# A nanobody against a Caldilineaceae carrier domain

The starting design is a nanobody that lays its three binding loops, CDR1 to CDR3, against a carrier domain-containing protein from a Caldilineaceae bacterium. Every structure and binding outcome here comes from prediction, and none has been measured.

Target sequence: MATKDEISQVVLTTLAEKLDEWTIDHGELTLQTRLINELGLSSIDVVHVLMSINMQLNERLQYGNFMVTEQHKDDVPVEAIVDYIVTSLNEGEDAFLAA

Starting nanobody: QVQLVESGGGSVQAGGSLRLSCAASGVTGILVEMGWFRQAPGKQREFVAAIIVDGGFAYYADSVKGRFTITRDNAKNTMYLQMDSLKPEDTAVYYCNALLLEGFLGLYDYWGQGTQVTVSS

In silico complex, binder last:
């Protein structure tokens, strides 16, 4: 059973590592940090963060439904990533709404 | 339109080898990852292997690690799955998968029609 605290730690640590790798200055990262409007990440940068989280977890989580959901909100908060991963690990991934 | 065409499936005795290919065409976005999934009769589709396009990092389901190898020809948008030491439990329809980024946060999976792999004891 994956907990929100455990997944939060993985996500925040992975994000910090990618930002350091990309030489992107940042303040304290929190669950409320917004990847696009606050950190300036592009869509492909967000994808690379998510793939890095998969590698850290040794899991093949699929992020298509998540990304479409966040597309409608015009940003990606860290907490949204965490909540999606926790749900995916504990309940499994549901089928796509779109065929 | 993105199209994925699998090939290389067939029948083989346990302990044998097969090599699957998947050619991607009509790619209109950024190809992020390619992979293989499989589905045996009466079972849920399961992950087999994937390769991240940028950097070429490959990763595998535990059940195939050490026996299967995924590689990609960057120039041809073609992915390969080398399957060695095959077991009857590997019998399934194998599906090619591609993950594309299209526009702002549009991340989509595309699927091939599948190729049958049968391993007899």
């Amino acid at each position: 059973m994956a907990t929100k605290d455990e997944i939060s730690q993985v996500v925040l640590t992975t994000l910090a590592e990618k930002l350091d790798e990309w030489t992107i200055d940042h303040g304290e990262l929190t669950l409320q940090t917004r990847l696009i409007n606050e950190l300036g990440l592009s869509s492909i940068d967000v994808v690379h963060v998510l793939m890095s989280i998969n590698m850290q977890l040794n899991e093949r989580l699929q992020y298509g439904n998540f990304m479409v959901t966040e597309q409608h909100k015009d940003d990606v908060p860290v907490e949204a990533i965490v909540d999606y991963i926790v749900t995916s690990l504990n309940e499994g991934e549901d089928a796509f709404l779109a065929a | 339109q993105v199209q994925l065409v699998e090939s290389g499936g067939g029948s083989v005795q346990a302990g044998g080898s097969l090599r699957l290919s998947c050619a991607a065409s009509g790619v209109t976005g950024i190809l992020v990852e390619m992979g293989w999934f499989r589905q045996a009769p009466g079972k849920q589709r399961e992950f087999v292997a994937a390769i991240i396009v940028d950097g070429g990092f490959a990763y595998y389901a535990d059940s195939v690690k050490g026996r299967f190898t995924i590689t990609r020809d960057n120039a041809k948008n073609t992915m390969y799955l080398q399957m060695d030491s095959l077991k009857p439990e590997d019998t399934a329809v194998y599906y090619c998968n591609a993950l594309l980024l299209e526009g702002f946060l549009g991340l989509y999976d595309y699927w091939g029609q599948g190729t049958q792999v049968t391993v007899s004891s």

Numbering runs sequentially along each chain, without an antibody scheme, and all mutations are in the binder.

The binder's CDR3 spreads Leu101, Phe104, Leu105 and Leu107 over a largely helical target surface that includes Ile36, Ser43, Val47, Met67 and Gln71. CDR1's Val32 also touches target Val47, while CDR2's Phe57 rests on target Met55. Arg60, in a target loop, forms a salt bridge with binder Glu33, hydrogen-bonds to binder Tyr59 and lies against framework residues Phe37 and Phe47.

Each mutant is built from the best design so far and compared with it.

## The three loops

What happens with F57Y in CDR2 and L107H in CDR3?

Prediction: Binding is greatly reduced, and the starting design stays. Binder Phe57 lay on target Met55, and Leu107 on target Val47, Tyr63 and Met67. Both mutations bring polar groups to greasy contacts, a plausible cost, but the mutant has no reliable pose to examine.

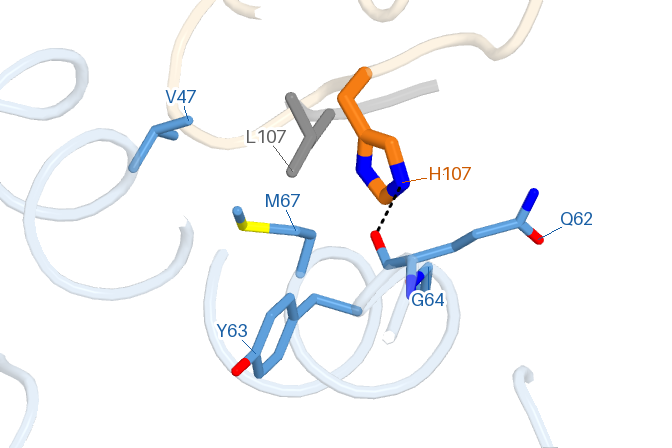
L107H near target Val47, Tyr63 and Met67, with the old side chain gray, the new one orange and target residues blue. Each close-up shows one of several predicted models, with close polar atoms joined by dashes; the description keeps to bonds found in a majority of the models.

How does the binder fare with V32M in CDR1 and L99D in CDR3?

Prediction: It comes out ahead and becomes the best design so far. The longer Met32 keeps target Val47 and also reaches His48 and Met51. Leu99 only grazed target Met51, whereas Asp99 forms a salt bridge with target Arg60. Binder Tyr59 loses its hydrogen bond to that arginine but gains packing on target Met55. Either mutation could account for the gain.

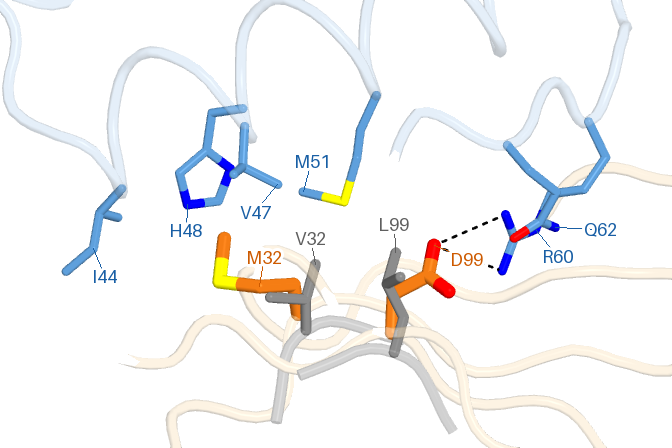
V32M and L99D with target Val47, His48, Met51 and Arg60.

What follows from adding E33W in CDR1 and L107K in CDR3?

Prediction: The effect is strongly negative, with no dependable pose. Tryptophan cannot reproduce Glu33's salt bridge to target Arg60, and lysine puts a charge where Leu107 met hydrophobic target side chains. Either could be costly.

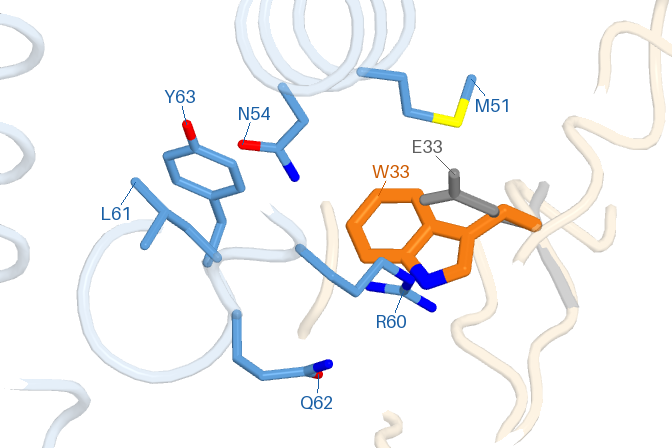
E33W, laid onto the earlier design's pose, near target Met51, Arg60 and Tyr63.

What if M32V is combined with D99A and Y108K in CDR3?

Prediction: Binding is weaker. Val32 retreats to target Val47 alone, and Ala99 hardly meets target Arg60, although binder Asp109 picks up a salt bridge to it. Binder Ile30 also leaves target Ile44. Position 108 makes no lasting contact before or after, so lost packing around CDR1 is a reasonable suspect.

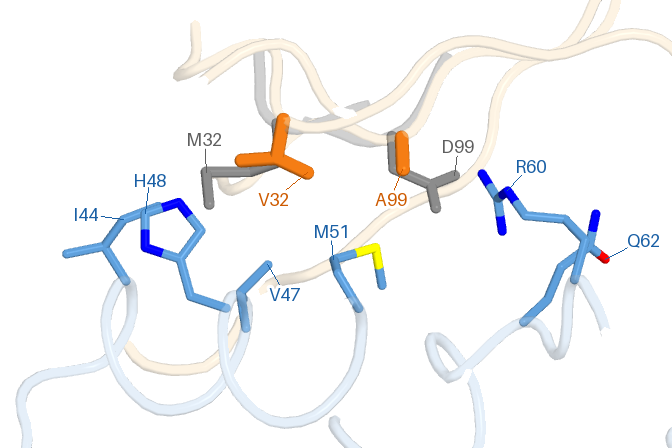
M32V and D99A with target Val47, His48, Met51 and Arg60.

What is the effect of F57Q in CDR2 with D99N and F104S in CDR3?

Prediction: Binding is essentially unchanged, and the mutations are not kept. Gln57 still lies on target Met55. Asn99 loses the salt bridge to target Arg60, and binder Asp109 again supplies one. Ser104 gives up phenylalanine's contacts with target Ile36, Gln71 and Asp74, making a backbone hydrogen bond to target Ser43 as binder Leu105 loses its own. The contacts do not explain why so much lost packing is tolerated.

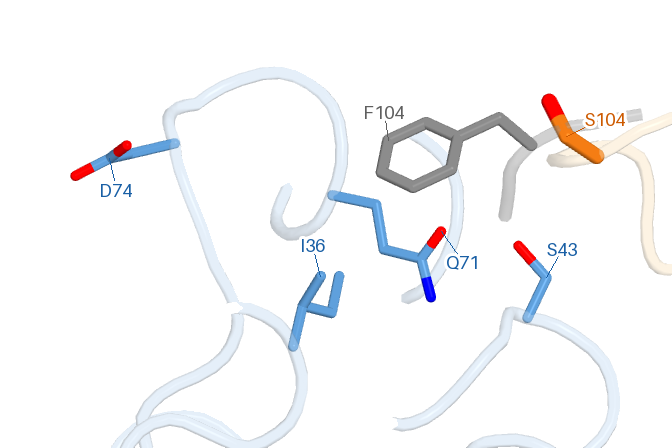
F104S with target Ile36, Ser43, Gln71 and Asp74.

## The CDR3 tip and the CDR2 edge

How do Y59Q in CDR2 and D99E and L105I in CDR3 affect binding?

Prediction: They are very harmful together, leaving no trustworthy pose. Binder Tyr59 covered target Asn54 and Met55, while Leu105 nestled among target Ile36, Ser43, Val46, Met67, Glu70, Gln71 and Val76. Isoleucine branches closer to the backbone and may fit poorly there, but the lost ring or the longer acid could also matter.

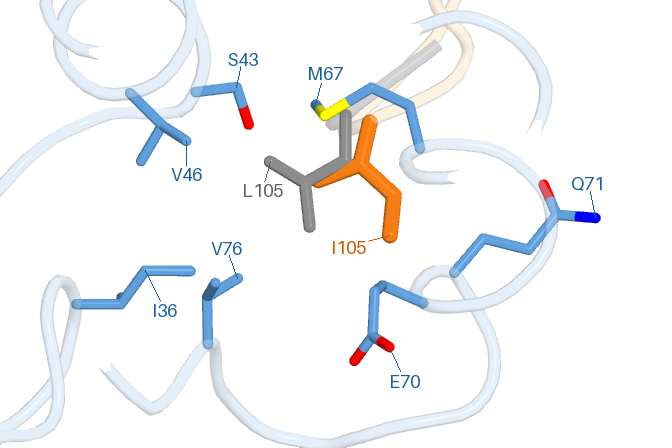
L105I among target Ile36, Val46, Met67 and Val76.

What do F104S and L105Q do together at the CDR3 tip?

Prediction: Binding is much weaker. Ser104 holds no lasting contact, Gln105 only brushes target Gln71, and binder Leu101 leaves target Val47. Because F104S was tolerated in another combination, suspicion falls on the polar glutamine in leucine's largely hydrophobic pocket, or on losing both greasy side chains at once.

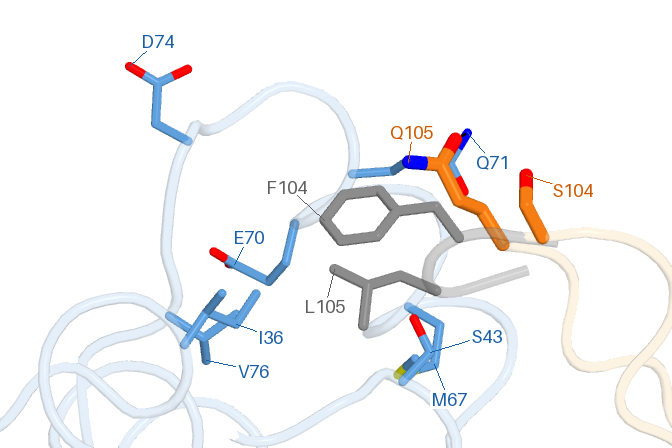
L105Q and F104S with target Ile36, Met67, Gln71 and Val76.

Where does Y59M in CDR2 with L105G in CDR3 leave the binder?

Prediction: It falls far behind and has no convincing pose. Glycine offers no side chain for Leu105's pocket and may loosen the loop. Methionine also replaces the flat ring that lay on target Asn54 and Met55, so the blame cannot be divided.

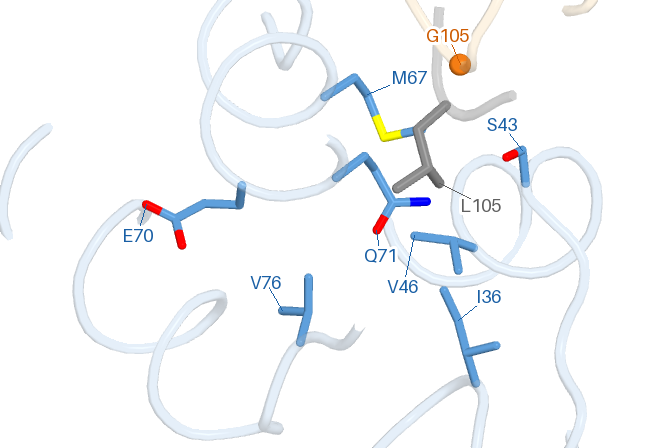
L105G with target Ile36, Val46, Met67 and Val76.

What about Y59N in CDR2 with F104P in CDR3?

Prediction: The effect is strongly negative, and the binder's placement becomes uncertain. Asparagine offers less surface than tyrosine to target Met55. Proline removes the ring that met target Ile36 and restricts a backbone that hydrogen-bonded to target Gln71.

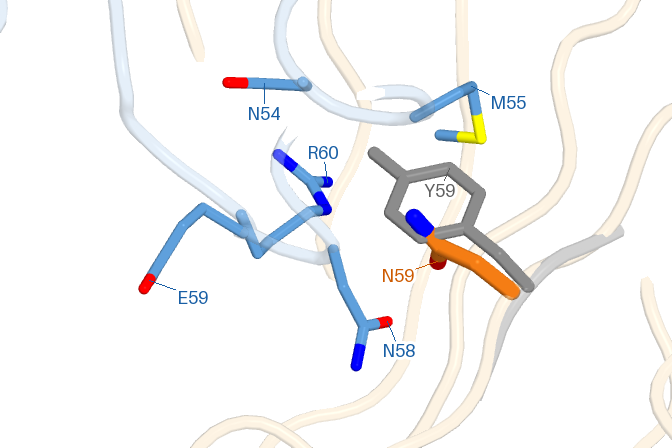
Y59N near target Asn54, Met55 and Arg60.

How does the pairing of I52L in CDR2 and L105A in CDR3 turn out?

Prediction: Binding is sharply reduced. Leu52 keeps target Met51 but loses Met55. Ala105 makes only a backbone hydrogen bond to target Gln71, with none of leucine's packing. Binder Met32, Leu101 and Phe104 lose target Met51, Val47 and Ile36 respectively, suggesting that the whole interface loosens.

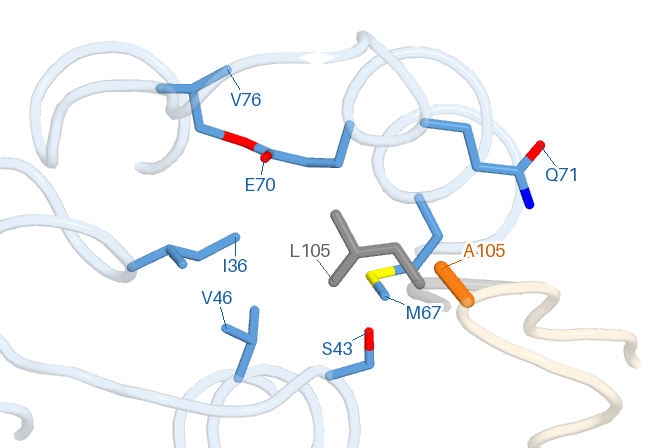
L105A with target Ile36, Met67, Gln71 and Val76.

## Around target Ile44 and Arg60

What comes of I30T and E33L, both in CDR1?

Prediction: The pair is very harmful, and no reliable pose emerges. Threonine is smaller and more polar than the Ile30 that touched target Ile44. Leucine might retain Glu33's packing on target Met51 but cannot pair with the charge of target Arg60.

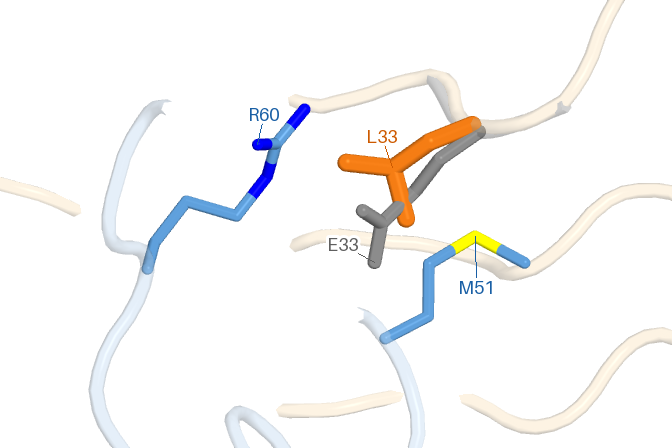
E33L, laid onto the earlier design's pose, beside target Met51 and Arg60.

What does N97D, at the base of CDR3, do on its own?

Prediction: Binding is improved, and this mutant becomes the best design so far. Asn97 hydrogen-bonded to target Arg60, and the similarly sized Asp97 forms a salt bridge instead. This mutation is isolated, so the gain is its own, probably because it adds a complementary charge where the shape already fits.

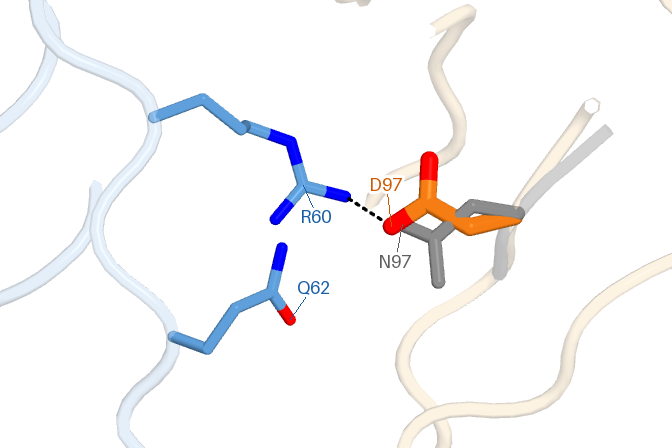
N97D with target Arg60 and Gln62.

## CDR3 and its surroundings

How does the design respond to D54E in CDR2 with G103Y and L105R in CDR3?

Prediction: It comes out behind. The longer Glu54 packs against and hydrogen-bonds to target His48, which Asp54 only skimmed. However, neither Tyr103 nor Arg105 holds a target contact, and binder Phe104 loses target Ile36 and its hydrogen bond to Gln71. A charged arginine seems ill suited to leucine's pocket, though the bulky tyrosine may also disturb the loop.

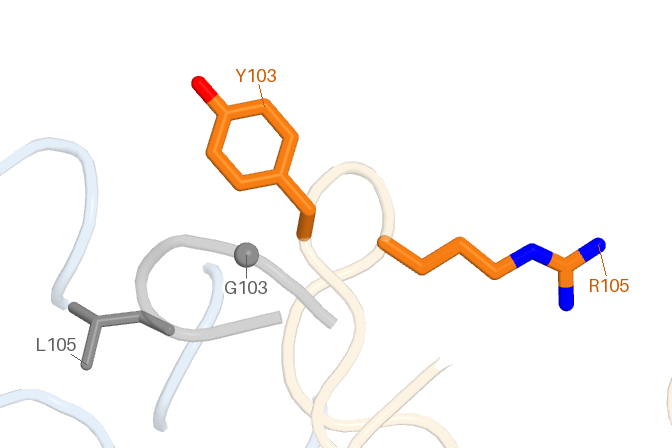
L105R and G103Y, with the old binder laid onto the new pose and no target residue close enough to draw.

What results from E33G in CDR1 and F104K in CDR3?

Prediction: Binding is far weaker, with no dependable pose. Glycine removes Glu33's salt bridge to target Arg60 and its packing on Met51, while lysine brings a charge toward target Ile36. Either may contribute, though every mutant lacking Glu33 has fared badly.

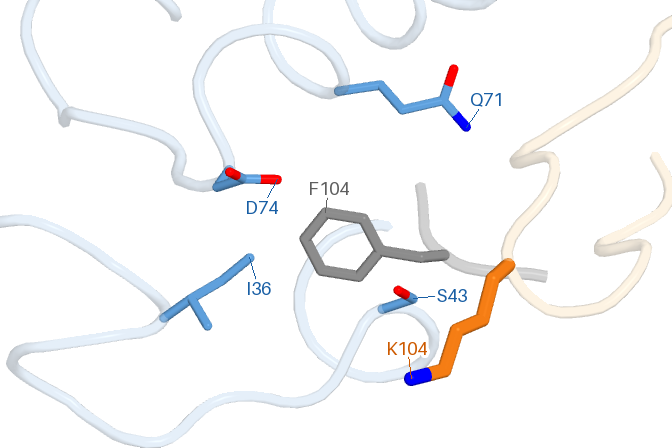
F104K, laid onto the earlier design's pose, near target Ile36, Gln71 and Asp74.

What happens when I52L in CDR2 accompanies F104M in CDR3?

Prediction: The effect is strongly negative. Leu52 again loses target Met55, and binder Met32 again loses target Met51. Met104 merely grazes target Ser43, and binder Leu105 slips off target Ile36. Staying hydrophobic evidently does not guarantee the same fit.

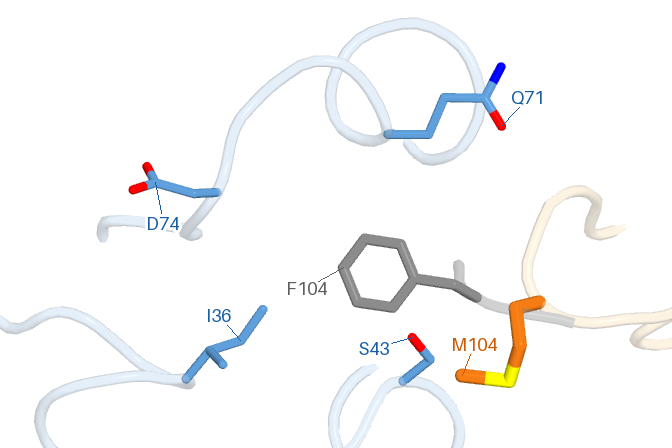
F104M with target Ile36, Ser43, Gln71 and Asp74.

And what does F104L do alone?

Prediction: It is harmful. Leu104 trades phenylalanine's contacts with target Ile36, Gln71 and Asp74 for a backbone hydrogen bond to target Ser43. Binder Leu105 loses its own bond to that serine and its packing on target Ile36. The ring may help seat the loop, yet serine caused a similar shift in a mutant with unchanged predicted binding, so its value appears to depend on context.

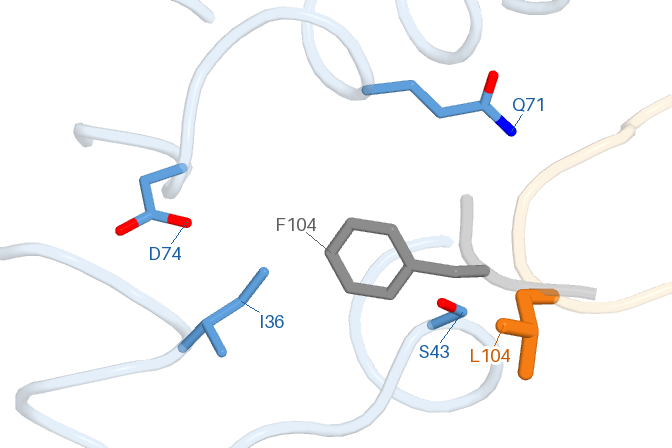
F104L with target Ile36, Ser43, Gln71 and Asp74.

How do F57I in CDR2 and D99W and L105S in CDR3 play out?

Prediction: Binding is reduced. Ile57 keeps target Met55. Trp99 gives up the salt bridge but spreads over target Met51 and Arg60 through Tyr63, hydrogen-bonding to Gln62. Meanwhile, the small, polar Ser105 only skims its pocket, and binder Phe104 loses its packing. Tryptophan's new contacts apparently do not offset these losses.

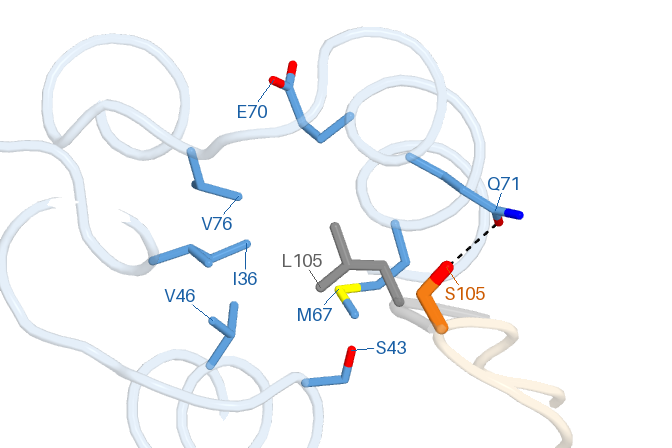
L105S with target Ile36, Ser43, Met67 and Gln71.

What is the outcome of M34E in CDR1, A58T in CDR2 and L100I in CDR3?

Prediction: The effect is positive, and all three mutations are kept. Glu34, like the methionine before it, only brushes target Arg60. Thr58 gains a faint touch on target Met55, and position 100 stays without a lasting contact. Extra negative charge near the arginine might help, but the contacts do not explain the gain or single out a mutation.

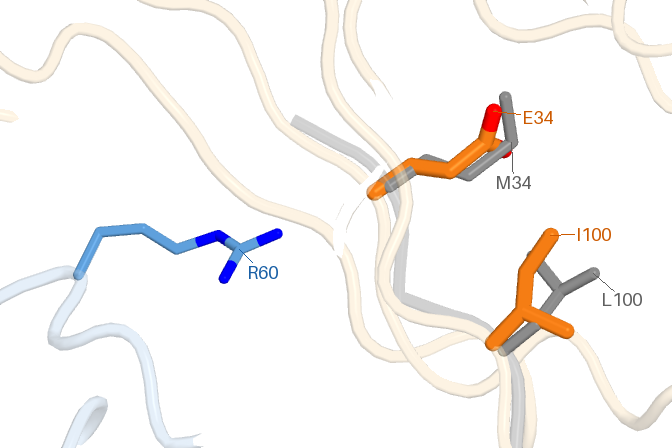
M34E and L100I with target Arg60.

## What this target wants from a binder

The best design overall carries V32M, M34E, A58T, N97D, L99D and L100I. Its predicted binding is much stronger than the starting design's, and its interface is modelled with confidence.

Final nanobody: QVQLVESGGGSVQAGGSLRLSCAASGVTGILMEEGWFRQAPGKQREFVAAIIVDGGFTYYADSVKGRFTITRDNAKNTMYLQMDSLKPEDTAVYYCDADILEGFLGLYDYWGQGTQVTVSS

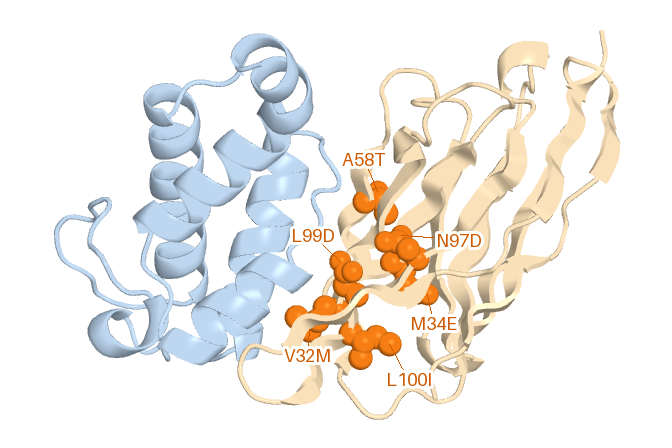
The final complex, with the target pale blue, the binder pale orange and side chains that differ from the start as orange spheres.

The predictions favor acidic side chains around target Arg60. Binder Glu33, Asp97 and Asp99 form salt bridges with it, while framework Phe37 and Phe47 pack against it. The evidence is cleanest for Asp97, and Asp99 looks more replaceable.

On the target's helices, the predictions favor well-fitted hydrophobic side chains. Binder Leu105 fills the pocket by target Ile36, Val46, Met67 and Val76, supported by Leu101, Phe104 and Leu107. Binder Ile30 covers target Ile44, and Met32 spans target Val47, His48 and Met51. In CDR2, Ile52, Phe57 and Tyr59 cover target Met51, Asn54 and Met55, with position 57 apparently open to other side chains.

The predictions argue against removing Glu33, replacing Tyr59 or Leu105, or making position 107 polar, although these changes always came with others. Even conservative swaps such as I52L and F104L call for caution, since shape seems to count alongside hydrophobicity.